Scientist: The target is the ATP-binding protein of an ABC-type transport system from Halobacteria, with this sequence: MSEPIIETENLTKRFGALVANDSISISVDRGEIRGVIGPNGSGKTTFFNNLTGFYTPDEGAVRFNGVDITGWEPHRIAREGMARTFQIVSPFRNMTVTENLLAVDAPDSVDNKRERAQEILEFLEIDHIADNDAEGMSGGQQKLLELGRVLMLDPDCILLDEPSAGVNPALEKRILEHIQELNDQGTTFVMVEHDMDVMRTIADTVTVLDQGKIIAEGSFDDVTGNDRVREAYLGREVDLEEVLA

The starting minibinder is: MKEFKKFLLDIIEELIEKFKEKGFDEEGIEKLEKLKEELEELEVNEFNENKIEMKRTEIGKIYFKYKGKENYLLR

Colleague: None of these binders has been made or tested, so every structure and binding effect here is a prediction.

Scientist: Is E14D in the binder harmful or helpful?

Colleague: Helpful, by prediction. In the binder's first helix, Glu14 forms a salt bridge with the target's Arg230 while sitting near its like-charged Asp227. The shorter Asp14 does the same, so the contacts don't explain the gain. This design becomes the parent, the one that further replacements build on.

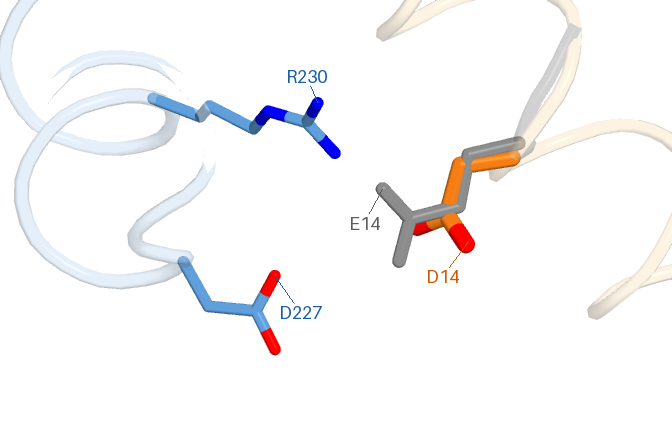
E14D beside the target's Asp227 and Arg230, with the old side chain gray, the new one orange and target residues blue. These views use one predicted model apiece and draw its polar contacts as dashes; the text follows the consensus of the predictions, so the two can differ.

Scientist: What does G68D do to the binder's affinity for the target?

Colleague: Nothing meaningful; predicted affinity holds steady. Gly68, in the third helix, has no stable contact, whereas Asp68 forms a salt bridge with the target's Arg236. Meanwhile the binder's Arg56 stops packing against the target's Tyr233, which may offset the benefit. The parent stays.

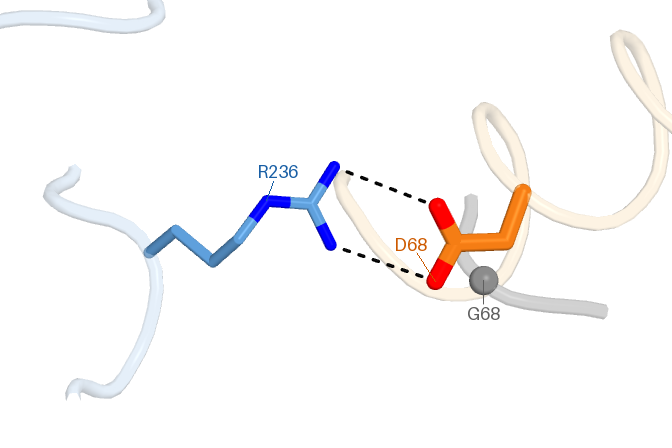
G68D with the target's Arg236.

Scientist: Is D10E likely to hurt the interaction?

Colleague: No, the predicted interaction stays about the same. Asp10, in the first helix, only grazes the target's Arg230. The longer Glu10 makes a salt bridge with it, but the binder's Asp14 loses its own. One acid seems simply to take over from the other, and Asp10 is kept.

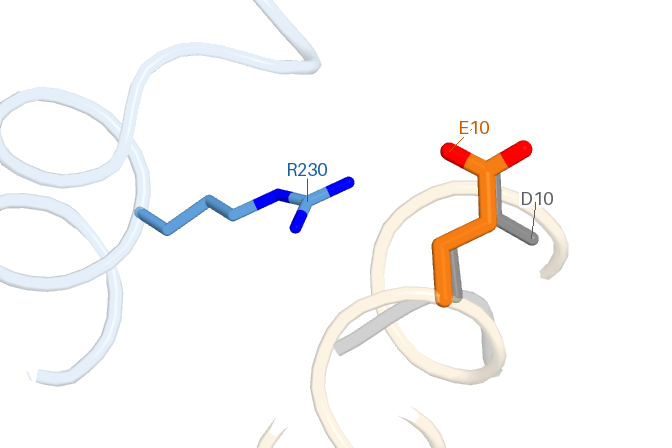
D10E with the target's Arg230.

Scientist: In the model, does F19M/V44A/R56K/Y72S tighten or loosen the complex?

Colleague: It tightens the modelled complex. Binder positions 19, 44 and 72 have no lasting target contact before or after. In the third helix, Arg56 hydrogen-bonds to the backbone of the target's Tyr233 and packs against Tyr233 and Leu234, while Lys56 keeps only the Leu234 contact. The binder's Asp14 also no longer sits close to the target's Asp227, which may ease repulsion. No single replacement can take the credit, and all four go into the new parent.

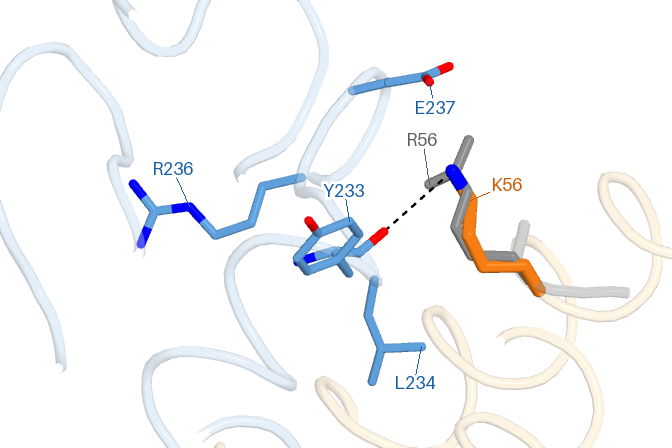
R56K with the target's Tyr233, Leu234, Arg236 and Glu237.

Scientist: Is F7L harmful or helpful?

Colleague: Very harmful, according to the prediction. Phe7, in the first helix, nestles among the target's Met196, Thr224, Arg230 and Tyr233. Leu7 still reaches Met196 and Thr224 but not the other two, and the binder's Lys18 loses its salt bridge with the target's Asp227. Leucine is hydrophobic too, but seems too small to span the site. Phe7 stays.

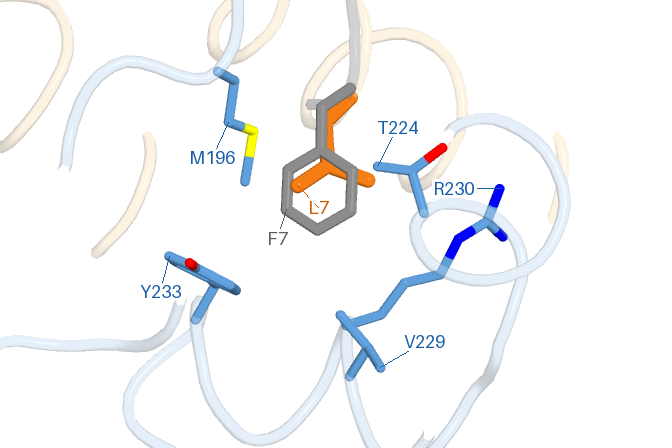
F7L among the target's Met196, Thr224, Val229, Arg230 and Tyr233.

Scientist: What does its neighbour's replacement, L8A, do to affinity?

Colleague: It lowers predicted affinity sharply. Leu8 only brushes the target's Leu234, yet with Ala8 the binder has no reliable placement on the target. So light a contact hardly explains that. Leucine may support the binder's own helix packing, which alanine would leave underfilled. The parent keeps it.

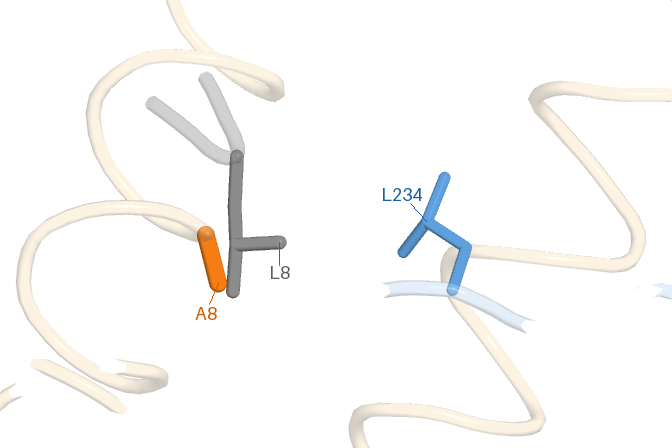
L8A with the target's Leu234.

Scientist: Could you tell me whether F7M is likely to hurt the interaction?

Colleague: Yes, it is predicted to hurt, though less than leucine. Met7 reaches the same target residues as Phe7, and the binder's Phe4 gains contact with the target's Tyr233, but the salt bridge from Lys18 to the target's Asp227 is again lost. A flexible chain can apparently span the site without filling it as well as a flat, rigid ring. Phe7 remains.

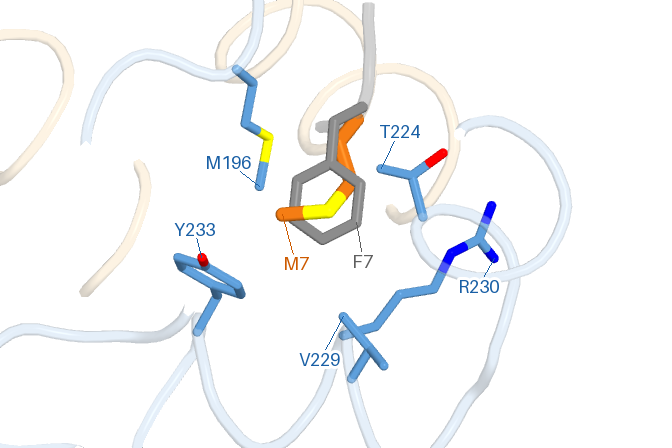
F7M among the target's Met196, Thr224, Val229, Arg230 and Tyr233.

Scientist: Does K56E tighten or loosen the complex?

Colleague: It loosens the modelled complex. Lys56 lies against the target's Leu234, and Glu56 trades that for a salt bridge with its Arg236. The binder's Lys61 and Phe64 also pick up contacts with the target's Val243 and Leu240, respectively. Packing on Leu234 may be worth more than these additions, so Lys56 stays.

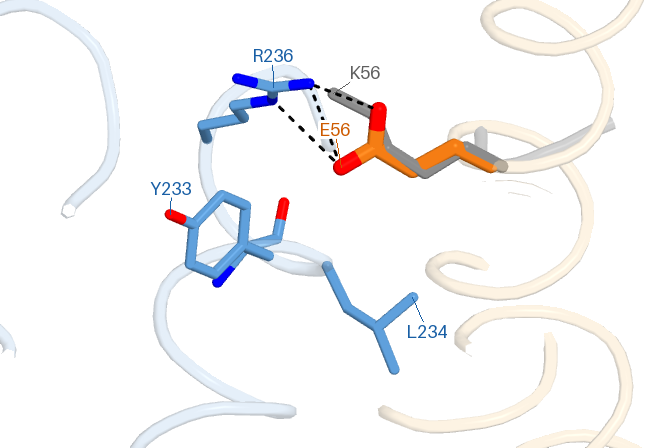
K56E with the target's Tyr233, Leu234 and Arg236.

Scientist: Is I59D harmful or helpful?

Colleague: Severely harmful, the prediction suggests. Ile59, in the third helix, makes a hydrophobic contact with the target's Leu234. With Asp59, no dependable bound arrangement emerges. Putting a charge against leucine probably costs both the packing and the water that aspartate prefers around it. Ile59 is retained.

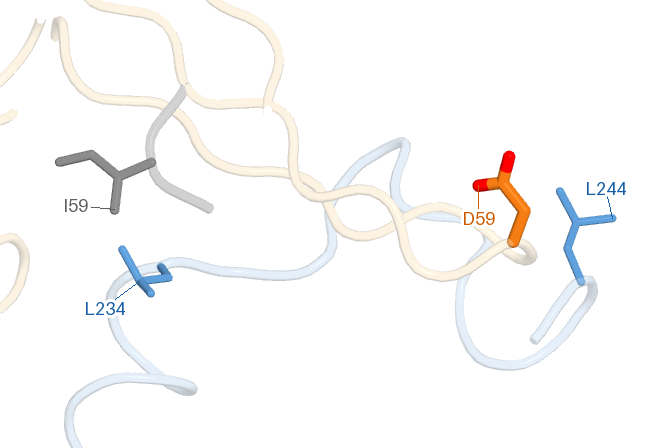
I59D overlaid on the parent's pose, with the target's Leu234 and Leu244.

Scientist: What does Y63V do to the binder's affinity?

Colleague: It lowers the computed affinity. Tyr63, also in the third helix, hydrogen-bonds to the target's Glu231 and packs against Glu231 and Leu234. Val63 touches the target's Val238 instead, and the binder shifts, its Lys18 and Lys22 meeting the target's tail. The binder's Ile11 leaves Leu234, Phe64 leaves Glu231, and Lys18 leaves Asp227. Tyrosine's ring and hydroxyl seem to help hold the binder in position, so it stays.

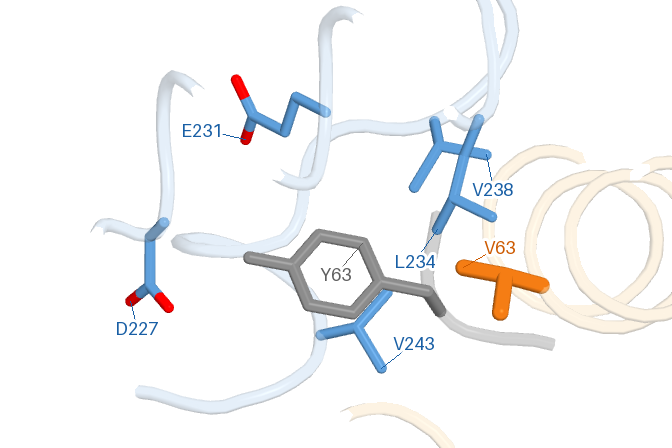
Y63V with the target's Asp227, Glu231, Leu234, Val238 and Val243.

Scientist: Is G68D likely to hurt the interaction on the present parent?

Colleague: No, here it is predicted to help. As before, Asp68 gives a position with no steady contact a salt bridge to the target's Arg236, but this time nothing is lost elsewhere. The parent now carries F19M/V44A/R56K/Y72S, so there is no Arg56 packing to give up, which may explain the difference. This design becomes the parent.

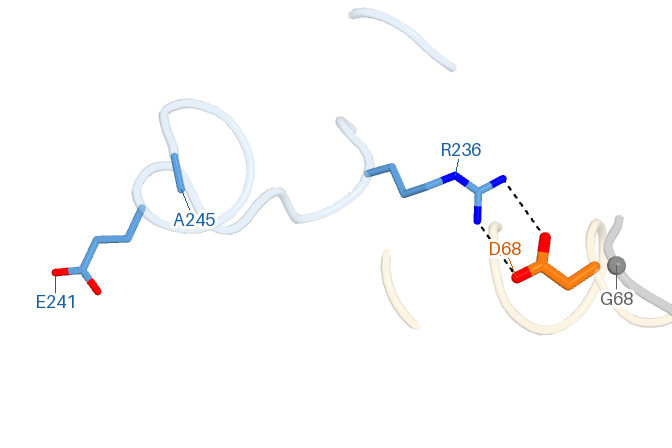
G68D with the target's Arg236, Glu241 and Ala245.

Scientist: In the model, does F7W/K61R/F64L/K67F tighten or loosen the complex?

Colleague: It loosens the modelled complex greatly. Trp7 keeps the contacts of Phe7 and adds a hydrogen bond to the backbone of the target's Thr224. In the third helix, however, Phe64 lies across the target's Glu231, Leu234, Gly235 and Arg236, whereas Leu64 makes no steady contact. Neither do Arg61 and Phe67, which replace lysines that graze the target.

The binder also shifts. Its Ile11 and Lys56 leave Leu234, and Asp68 loses Arg236. Lys56 pairs with the target's Glu237, but the binder's Glu53 comes near that same acid, and Asp14 nears the target's Asp227. The blame can't be assigned to one replacement, and none is kept.

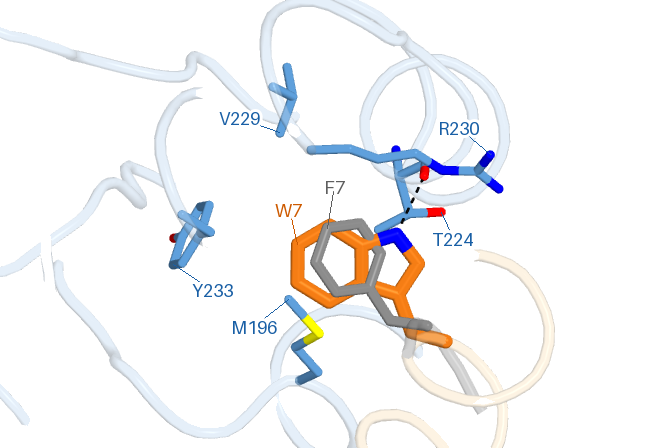
F7W among the target's Met196, Thr224, Val229, Arg230 and Tyr233.

Scientist: Is F7Y/I11K/K56M/F64Y harmful or helpful?

Colleague: Strongly harmful in the prediction, with no convincing placement for the binder. In the parent, Ile11 of the first helix packs against the target's Arg230 and Leu234, and Lys56 touches Leu234 and hydrogen-bonds to the backbone of the target's Tyr233. Lys11 would bring a positive charge beside arginine, Met56 cannot make that side-chain bond, and both tyrosines add hydroxyls to packed surfaces. Any of these could contribute, and the parent is unchanged.

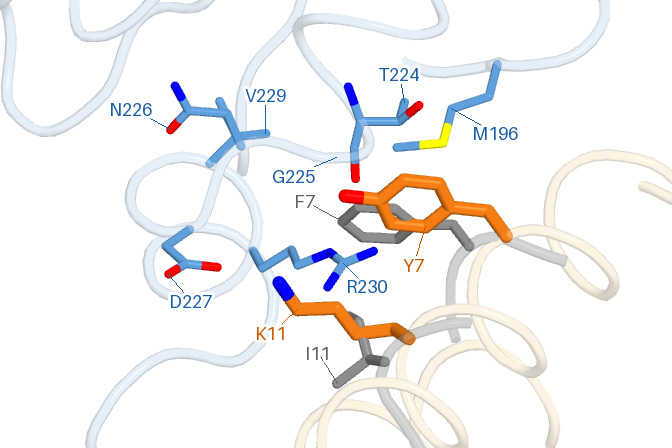
F7Y/I11K overlaid on the parent's pose, with the target's Met196, Thr224, Gly225, Asn226, Asp227, Val229 and Arg230.

Scientist: What does K2L do to affinity?

Colleague: Nothing meaningful, by prediction. Lys2, at the start of the first helix, hydrogen-bonds to the target's Asp197 through its backbone, and Leu2 does likewise. That is probably why such a different side chain is tolerated. Lys2 stays.

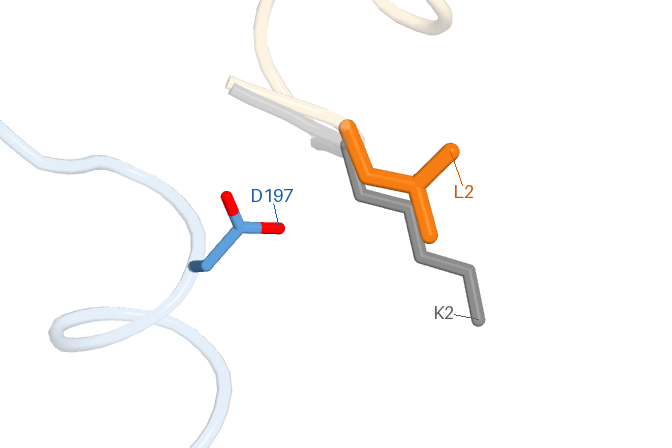
K2L with the target's Asp197.

Scientist: Would F7S be likely to hurt the interaction?

Colleague: Yes, it is expected to hurt badly. The ring of Phe7 against the target's Met196, Thr224, Arg230 and Tyr233 gives way to a small polar group, and the binder finds no credible position. Serine presumably leaves the site largely empty, in keeping with the losses for leucine and methionine. Phe7 is kept.

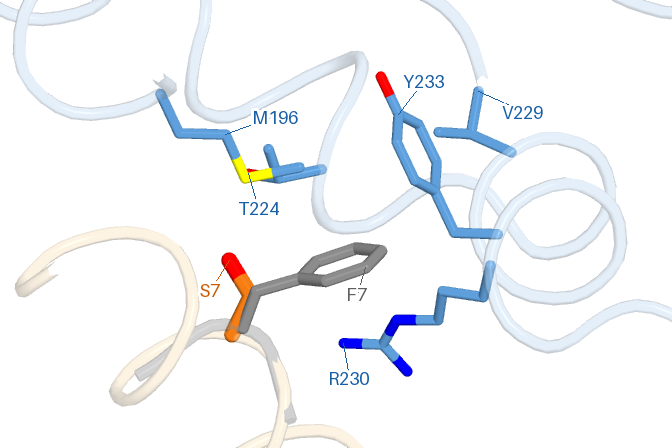
F7S overlaid on the parent's pose, with the target's Met196, Thr224, Val229, Arg230 and Tyr233.

Scientist: Does E3Q tighten or loosen the complex?

Colleague: Neither; the modelled complex is about as stable. Glu3, in the first helix, packs against the target's Met196, Asp197, Arg200 and Phe220, and its backbone hydrogen-bonds to Asp197. Gln3 preserves all that. Removing the charge ends both a salt bridge with Arg200 and repulsion from Asp197, which plausibly cancel. The parent keeps Glu3.

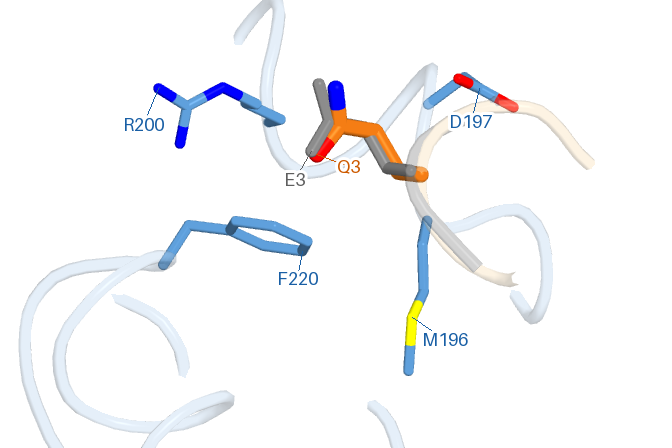
E3Q with the target's Met196, Asp197, Arg200 and Phe220.

Scientist: Is I11L/K56M/F64V/K67Y harmful or helpful?

Colleague: Very harmful, by prediction, and no trustworthy complex emerges. The binder's Ile11, Lys56 and Phe64 all pack against the target's Leu234, while Lys67 just skims its Glu231. Reshaping residue 11, removing the hydrogen bond from residue 56 and shrinking residue 64 may together unsettle that patch, but their effects can't be separated. None is carried forward.

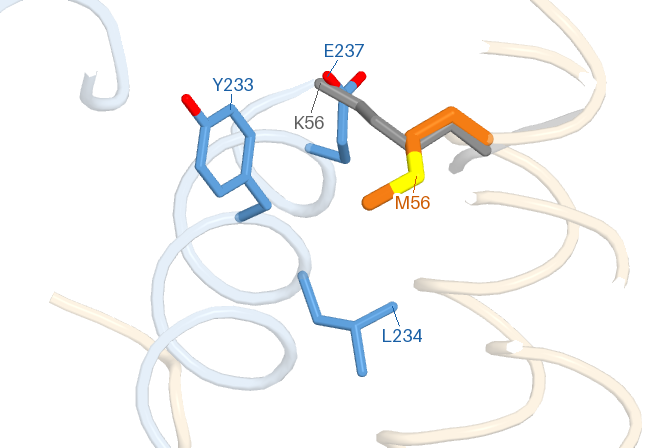
K56M with the target's Tyr233, Leu234 and Glu237.

Scientist: Which design comes out best overall?

Colleague: The one carrying E14D/F19M/V44A/R56K/G68D/Y72S, which is predicted to bind far better than the starting binder, with a confidently modelled interface. Its sequence is: MKEFKKFLLDIIEDLIEKMKEKGFDEEGIEKLEKLKEELEELEANEFNENKIEMKKTEIGKIYFKYKDKENSLLR

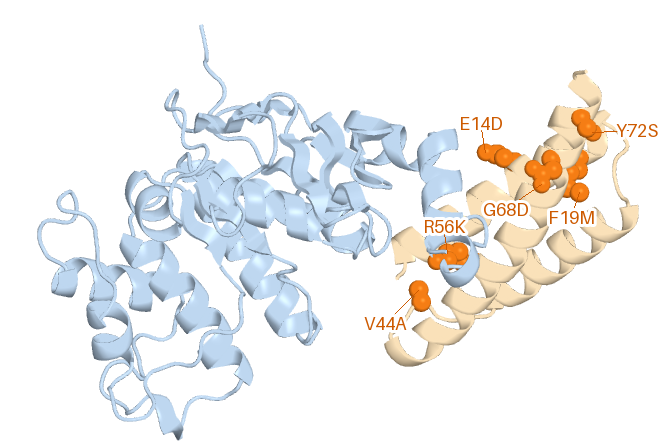
The whole final complex, with the target pale blue, the binder pale orange and side chains that differ from the start as orange spheres.

Scientist: So what does this target want from a binder?

Colleague: The predictions favor two areas of close packing. One is the binder's Phe7 among the target's Met196, Thr224, Arg230 and Tyr233, with Phe4 also on Met196. The other surrounds the target's Leu234, using the binder's Ile11, Ile59, Tyr63, Phe64 and the long chain of Lys56. Tyr63 adds a hydrogen bond to the target's Glu231, and Leu8 seems needed as support. The evidence for Ile11 and Phe64 is less direct, since they change only in combinations.

Around that packing, the predictions favor aspartates at binder positions 14 and 68, facing the target's Arg230 and Arg236. The binder's first three residues hold the target's Asp197 through their backbone, and positions 2 and 3 tolerate leucine and glutamine, respectively. They disfavor smaller, nonaromatic side chains at 7 and 63, trimming Leu8 to alanine, and acids at 56 or 59. A new salt bridge appears to pay only when the existing contacts survive.